# Minibinder design against a Flavobacteriaceae heavy-metal-associated domain-containing protein

The target is a heavy-metal-associated domain-containing protein from Flavobacteriaceae, or possibly one domain of it.

Target sequence: MKAIAKIGNLISNNDKLMILRNLGRIMDIRVIDLEVDTGKLIFLYYSPIALEQVKQELWRIGYPIRHFKFLSTLCPNLQDDSSTETAFA

Starting binder sequence: HNLLSKKGGLEAEFSVGFDENDNVSDIDVKEALEAVKKHGEDEGFDATFRYFATQYLENNWDKISEKKKKEILEILKLIEQ

The predicted pose of the binder on its target:
């Protein structure tokens, strides 16, 4: 599951480093990219609770999320069938 | 010119906006509704939509148009199937 967050007050590389440091404490996400020029954080998550943790943490340190955009992979090319070598018993 | 643009991803998306008090203040569901009707969506998308849509409806019930309420409730109903 992939989210794109629009972050307020993100204007410098120092802001980026502060955000990345604080997000590194959240285990249920994986940061893909943080774009200073657009103010966008791109990350993976696997529960809505993780999203709330990201939102709450960034709000606490002065970088409020203004928008989330969520993308569904309706026709995923991800073939986890290669992991099906573990046969059903 | 670019045949790659014809490959257009089959993606459903929705957007959630937050107000100055960090409350859900808007949801854009236009593409989400159409995608759910045609293809369904993955488990993570369903859980995410349900989480934010319920907050939006709960916190803004009196401010939301009846048309938008119906759209959101329709998506929630389809997700439960």
């Amino acid at each position: 599951m992939k989210a794109i967050a629009k972050i307020g007050n993100l204007i410098s590389n120092n802001d980026k480093l502060m955000i990345l440091r604080n997000l590194g404490r959240i285990m249920d996400i994986r940061v893909i990219d943080l774009e200073v020029d657009t103010g966008k954080l791109i990350f993976l998550y696997y529960s809505p609770i993780a999203l709330e943790q990201v939102k709450q943490e960034l709000w606490r340190i002065g970088y409020p999320i203004r928008h989330f955009k969520f993308l569904s992979t309706l026709c995923p090319n991800l073939q986890d069938d290669s992991s099906t070598e573990t046969a059903f018993a | 010119h670019n045949l790659l643009s014809k490959k257009g991803g089959l993606e459903a998306e929705f957007s959630v906006g937050f107000d100055e008090n960090d409350n859900v203040s808007d949801i854009d569901v236009k593409e989400a509704l159409e995608a759910v009707k045609k293809h369904g969506e993955d488990e993570g998308f369903d859980a995410t939509f349900r989480y934010f849509a319920t907050q939006y409806l709960e916190n803004n019930w009196d401010k939301i148009s009846e048309k938008k309420k119906k759209e959101i409730l329709e998506i929630l109903k389809l997700i439960e199937q």

All structures and binding effects here are computed rather than measured, and may be mistaken.

## The second helix and the pairing strand

Round 1 makes F45P and Y51L in the binder's second helix, and the variant ranks about level with the start. Binder F45 rests against target S72, while Y51 lies on target P48 and hydrogen bonds to E52. Proline only grazes the target, and leucine makes no lasting contact. The binder shifts, however, bringing its F49 onto target F70 and L71 and its E11 onto target S72, which may offset the losses. The start remains the parent sequence, on which the next round builds.

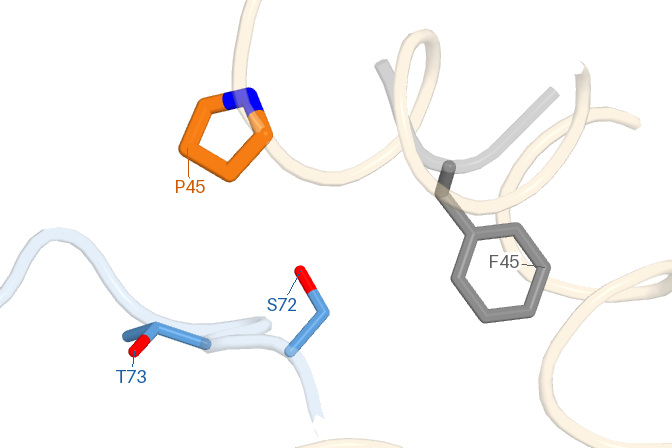
F45P near target S72 and T73, with the old binder laid onto the new pose, the old side chain gray, the new one orange and target residues blue. Dashes in these pictures mark polar contacts in a single prediction; a bond that most other predictions lack is treated as absent in the text.

Round 2 combines V16A and A47M, and predicted affinity is far lower. In the parent, V16 on the binder's first strand pairs its backbone with target F68 and touches F70, while A47 in the second helix meets target P48. The variant cannot be placed reliably. Alanine may leave a gap or methionine may crowd the helix, and neither substitution is kept.

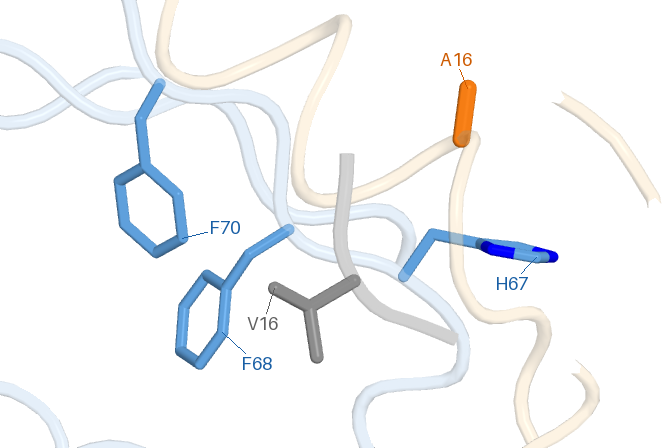
V16A laid onto the parent's pose, with target H67, F68 and F70.

With G17Y and K38E, round 3 ranks better. Glycine in the binder's strand only brushes target R66 and H67, whereas tyrosine settles against H67. Tyrosine also favors strand geometry more than flexible glycine does. Binder position 38, in the first helix, has no steady contact before or after, so G17Y offers the easier explanation, although the charge reversal could contribute. Both substitutions enter the parent sequence.

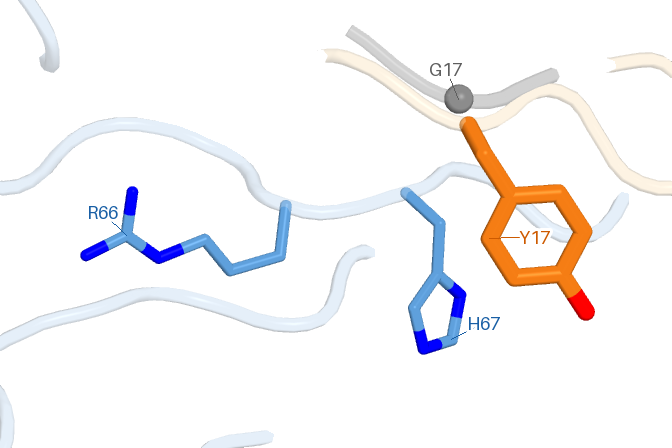
G17Y beside target R66 and H67.

Round 4 tries A12G in the strand and A35S in the first helix, a pair predicted to be tolerated, with little net change. The backbone hydrogen bond from binder position 12 to target S72 disappears, and the new serine just reaches target T73. As the pose shifts, binder F14 and V16 lose their packing against target F70, while V16 finds target F68 and binder T48 finds target M1 and S72. Contacts appear to be traded evenly, and the parent stays.

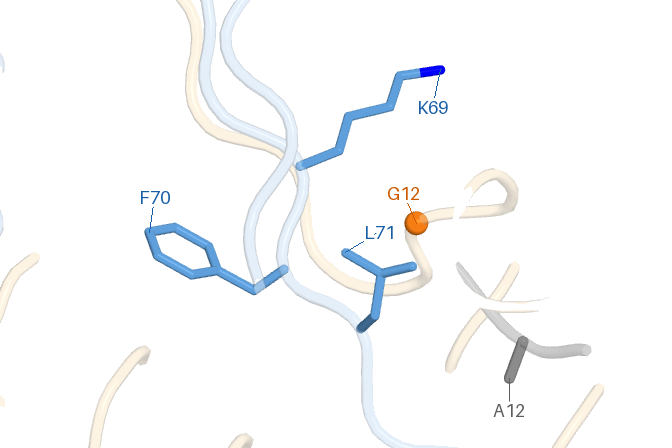
A12G with target K69, F70 and L71, the old binder laid onto the new pose.

## The flanking loops

Round 5 introduces three loop substitutions, G9K, D22N and D28T, and is predicted to boost binding. Only position 22 is steadily at the interface. Asparagine keeps the hydrogen bond to target K55 made through the backbone, along with the packing against target K55 and W59, but being neutral it gives up aspartate's salt bridge. Elsewhere, binder F45 gains contact with target F70, and binder E13 loses a salt bridge to target K69. These contacts do not clearly explain the gain. All three substitutions make the binder less negative, and all are carried forward.

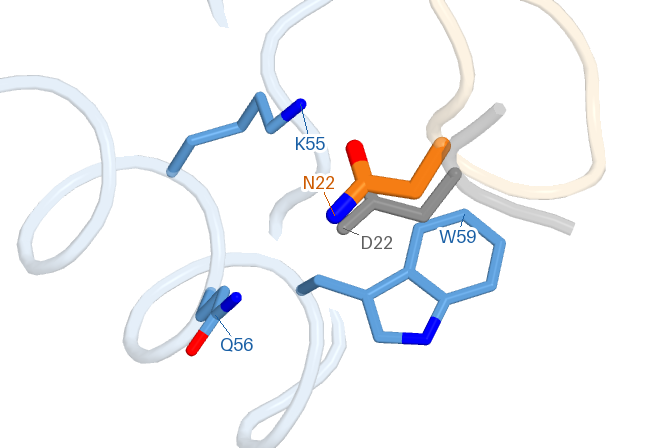
D22N beside target K55, Q56 and W59.

The loop substitutions G8I and H39E in round 6 rank far worse. Binder H39 leans on target L74, but neither new residue holds a contact, and a charged glutamate is plausibly a poor neighbor for leucine. The pose moves so that other binder residues meet target L74. Meanwhile binder F14 and F45 lose their packing with target F70, and binder T48 loses its hydrogen bond to target Y45. The new contacts apparently fail to compensate.

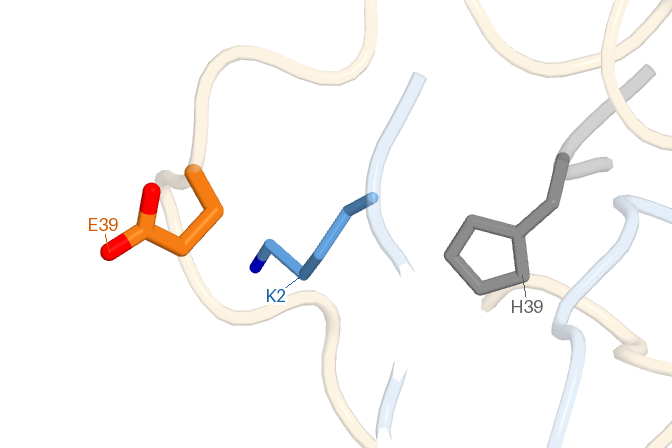
H39E with target K2, the old binder laid onto the new pose.

## The ends of the strand and the patch around target L74

Round 7 makes L4I, S15Q and F18L, which together are predicted to diminish binding sharply. Binder L4 has no lasting contact, and S15 only skims target F68 and K69. Binder F18, by contrast, nestles among target K55, I65, H67 and F68 while its backbone pairs with R66. The variant yields no dependable complex. A reasonable guess is that leucine cannot fill the space occupied by the flat ring.

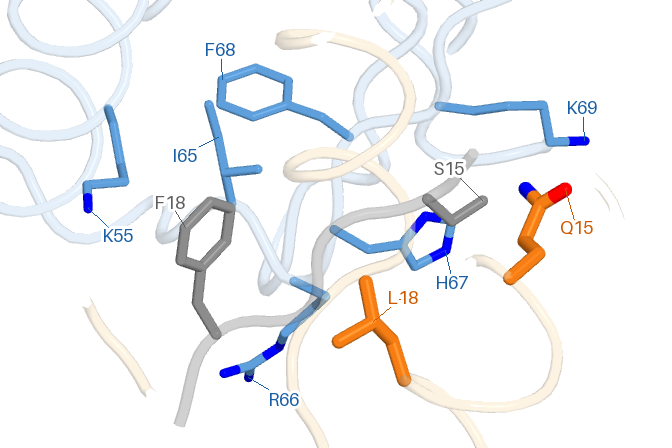
F18L and S15Q laid onto the parent's pose, with target K55 and I65 through K69.

Round 8 makes A12Y and D46Y, and predicted affinity is far higher. Tyrosine at binder position 12 keeps the backbone hydrogen bond to target S72 and adds packing against L74, whose nonpolar side chain suits a broad ring. Binder Y46, in the second helix, touches that leucine only lightly, and binder D42 now lies against target S72. Covering target L74 is a plausible source of the gain, though the tyrosines are not tested separately. Both join the parent sequence.

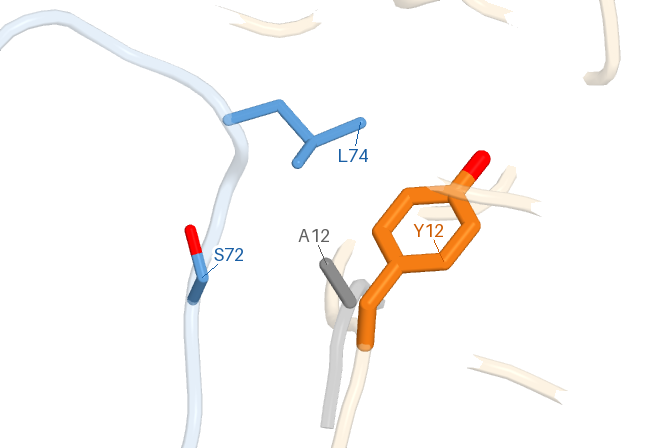
A12Y beside target S72 and L74.

In round 9, Y12V with G40V ranks worse. Binder V12 retains both the backbone bond to target S72 and contact with L74, and the new loop valine also reaches that leucine. However, binder A35 comes away from target L74, and binder D42 from target S72. Simply touching the leucine seems insufficient, and the larger tyrosine or the flexible glycine may help neighboring residues fit.

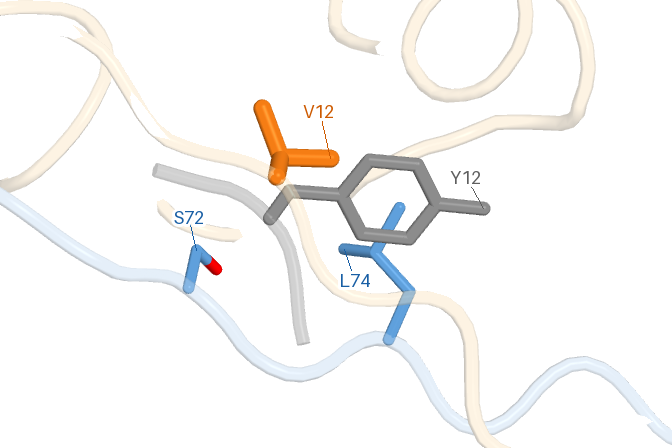
Y12V with target S72 and L74, the old binder laid onto the new pose.

## The strand and helix around target F68 and F70

Round 10 brings together V16A, L33E and E41F, and is predicted to be strongly damaging. Binder A16 still pairs with the backbone of target F68 and also lies against that residue. Neither binder E33, in the first helix, nor F41, in the following loop, engages the target. Binder A35 and D42 again lose their packing against target L74 and S72, respectively, so the cost may partly reflect a disturbed helix and loop.

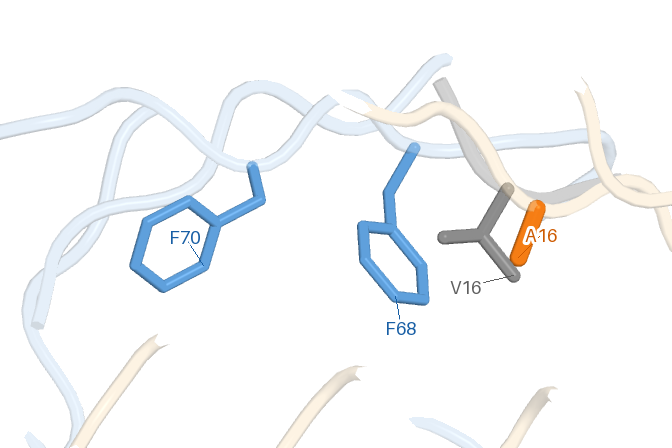
V16A beside target F68 and F70.

Predicted affinity is also far lower in round 11, with E41W and Y51V. Valine preserves the contact with target P48 but has no hydroxyl to hydrogen bond with E52. Tryptophan finds no steady partner, and the same contacts of binder A35 and D42 are lost. Since round 1 tolerates losing the bond to target E52, albeit in a shifted pose, that loss alone is a doubtful explanation. A bulky ring at binder position 41, shared with round 10, is another suspect.

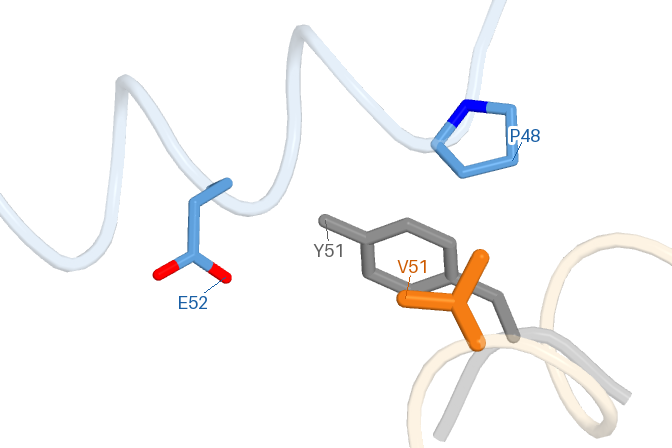
Y51V beside target P48 and E52.

Round 12 tests F18W and Y46V, which rank far worse. The modelled complex is too uncertain to show new contacts. In the parent, binder Y46 is marginal to the interface, while F18 fits between target K55, I65, H67 and F68. Tryptophan may be too large for that site, and valine, which branches close to the backbone, may also weaken the binder's helix.

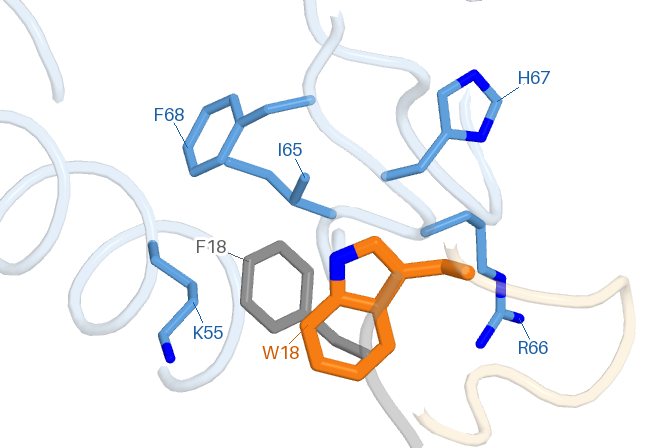
F18W laid onto the parent's pose, with target K55 and I65 through F68.

F18N, F45I and Y51I, in round 13, are predicted to diminish binding greatly. Each removes a ring from the interface: binder F18 from the site beside target I65, binder F45 from target F70, L71 and S72, and binder Y51 from target P48 and E52. No trustworthy arrangement emerges. Small, polar asparagine looks ill suited to replace phenylalanine, but the loss cannot be assigned to one substitution.

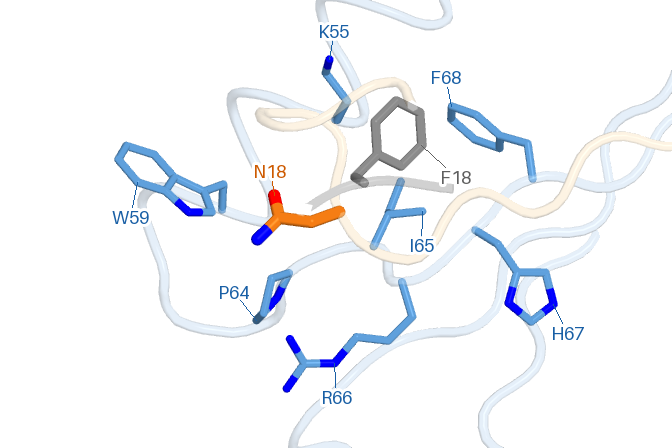
F18N laid onto the parent's pose, with target K55, W59 and P64 through F68.

Round 14 carries Y17H, E20F and F45V, and ranks far worse. It shrinks the binder side chains that meet target H67 and the stretch from target F70 to S72, and puts a hydrophobic ring in a loop that hardly reaches target W59. Reduced packing is a possible cause, but the variant's placement is too unsure to confirm it.

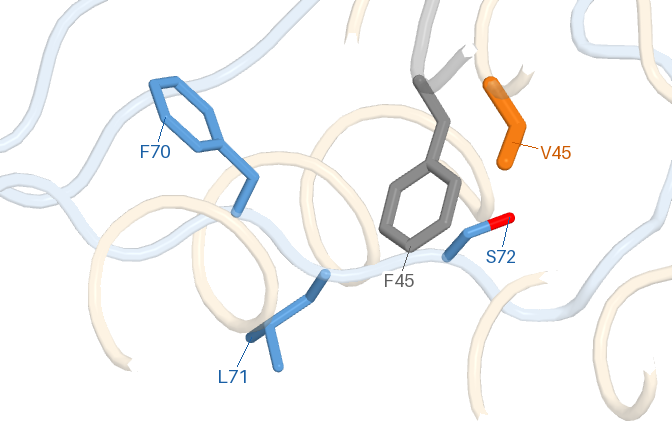
F45V laid onto the parent's pose, with target F70, L71 and S72.

In round 15, the neighboring strand substitutions S15D and V16A are predicted to be severely damaging. The parent's S15 lightly contacts target F68 and K69, and its V16 pairs with target F68. The variant has no reliable binding mode. Both new residues favor strands less than those they replace, which could loosen the pairing. V16A has now appeared in three much poorer variants, though never alone.

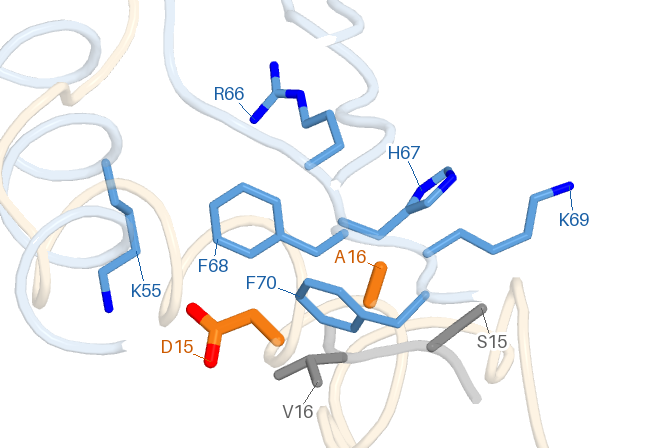
V16A and S15D laid onto the parent's pose, with target K55 and R66 through F70.

Round 16 makes Y12L and F14L, and predicted affinity is much lower. The parent's residues here bond to the backbone of target S72 and F70, while their rings cover target L74 and F70, respectively. Leucine could in principle make the same backbone bonds, yet no convincing complex is found. This suggests that side-chain shape and area matter beyond hydrophobicity alone.

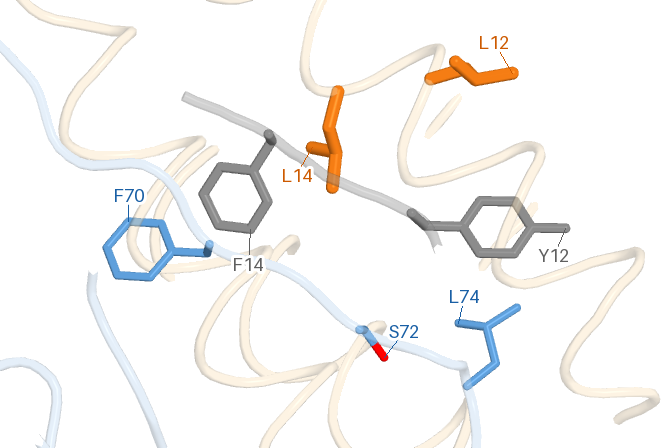
Y12L and F14L laid onto the parent's pose, with target F70, S72 and L74.

With E13W and F18M, round 17 ranks far worse. In the current parent, binder E13 forms a salt bridge with target K69 and lies along L71. Tryptophan cannot supply that charge, and flexible methionine lacks the flat face of binder F18. The variant's contacts are uncertain, but as in the other rounds that change position 18, losing phenylalanine's particular fit may contribute.

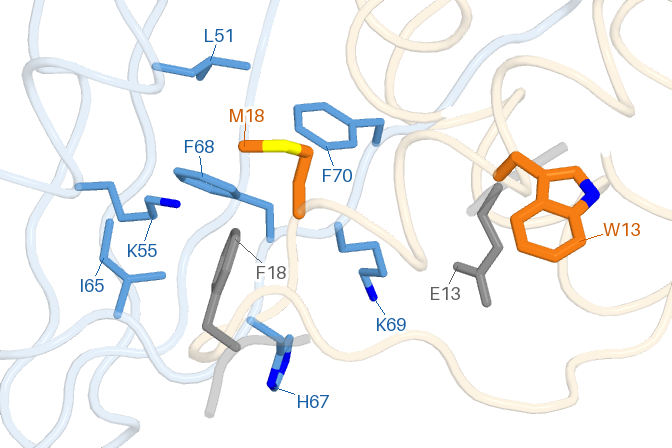
F18M and E13W laid onto the parent's pose, with target L51, K55, I65 and H67 through F70.

## The edge around target S72

Round 18 pairs E11S with Y12N, and is predicted to diminish binding. Binder S11 gains contact with target C75, and N12 keeps the backbone bond to target S72 but no longer covers L74. Binder A35 also leaves that leucine, while binder D42 moves onto it from target S72. As in round 9, the backbone bond survives in a poorer variant, which supports a role for the tyrosine ring.

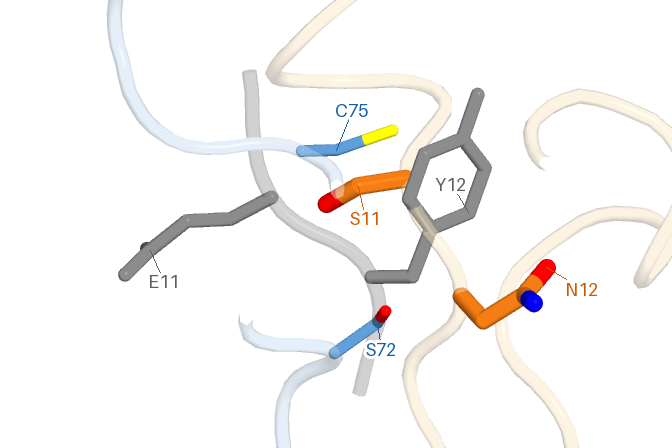
Y12N and E11S with target S72 and C75, the old binder laid onto the new pose.

Round 19 tries D42R and F45V, and the variant ranks worse. Binder D42 hydrogen bonds to target S72, whereas the longer, positive arginine makes no lasting contact. Valine gives up phenylalanine's reach across target F70, L71 and S72, and only brushes target M1. Binder Y12 and A35 also lose target L74, and binder F52 loses target F70, suggesting that the disturbance spreads. The parent sequence is retained.

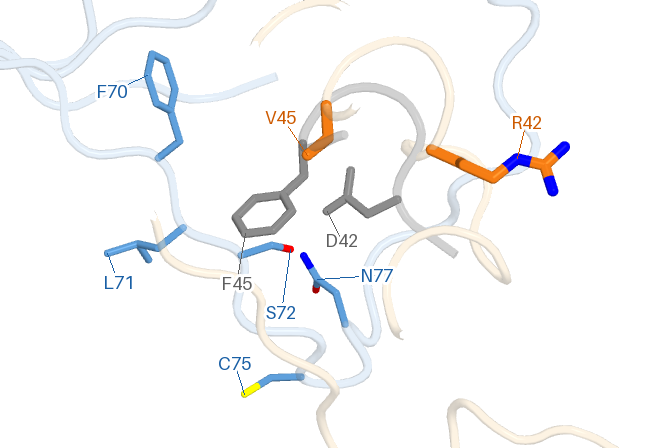
F45V and D42R with target F70, L71, S72, C75 and N77.

## The whole interface

The best design is the one from round 8, which ranks far better than the start. It carries G9K, A12Y, G17Y, D22N, D28T, K38E and D46Y, and its interface is predicted with confidence.

Final binder sequence: HNLLSKKGKLEYEFSVYFDENNNVSDITVKEALEAVKEHGEDEGFYATFRYFATQYLENNWDKISEKKKKEILEILKLIEQ

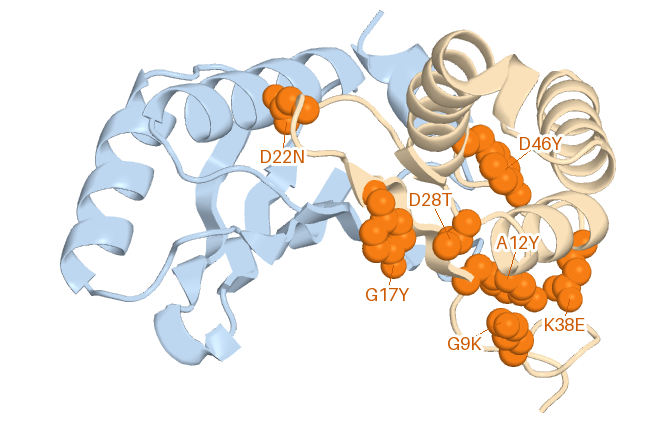
The final complex, with the target pale blue, the binder pale orange and side chains that differ from the start as orange spheres.

The predictions favor a binder strand whose positions 12, 14, 16 and 18 pair with the backbone of target S72, F70, F68 and R66. Along it they favor aromatic side chains: Y12 over target L74, F14 on target F70, Y17 against target H67, and F18 in the site bounded by target K55, I65, H67 and F68. Strand-forming V16 and an acidic E13 opposite target K69 complete the strand.

In the binder's second helix, the favored design places F45 and F52 against target F70, with the hydroxyl-bearing T48 and Y51 hydrogen bonding to target Y45 and E52. At the margins, binder N22 meets target K55 and W59, small A35 meets target L74, and D42 bonds to target S72.

The predictions argue against replacing binder F18, shrinking Y12, F14 or V16, or putting glutamate at 39, a bulky ring at 41 or arginine at 42. Replacing binder F45 and Y51 is tolerated only in the starting background, with a shifted pose. Because every round changes several residues together, each of these preferences remains an inference.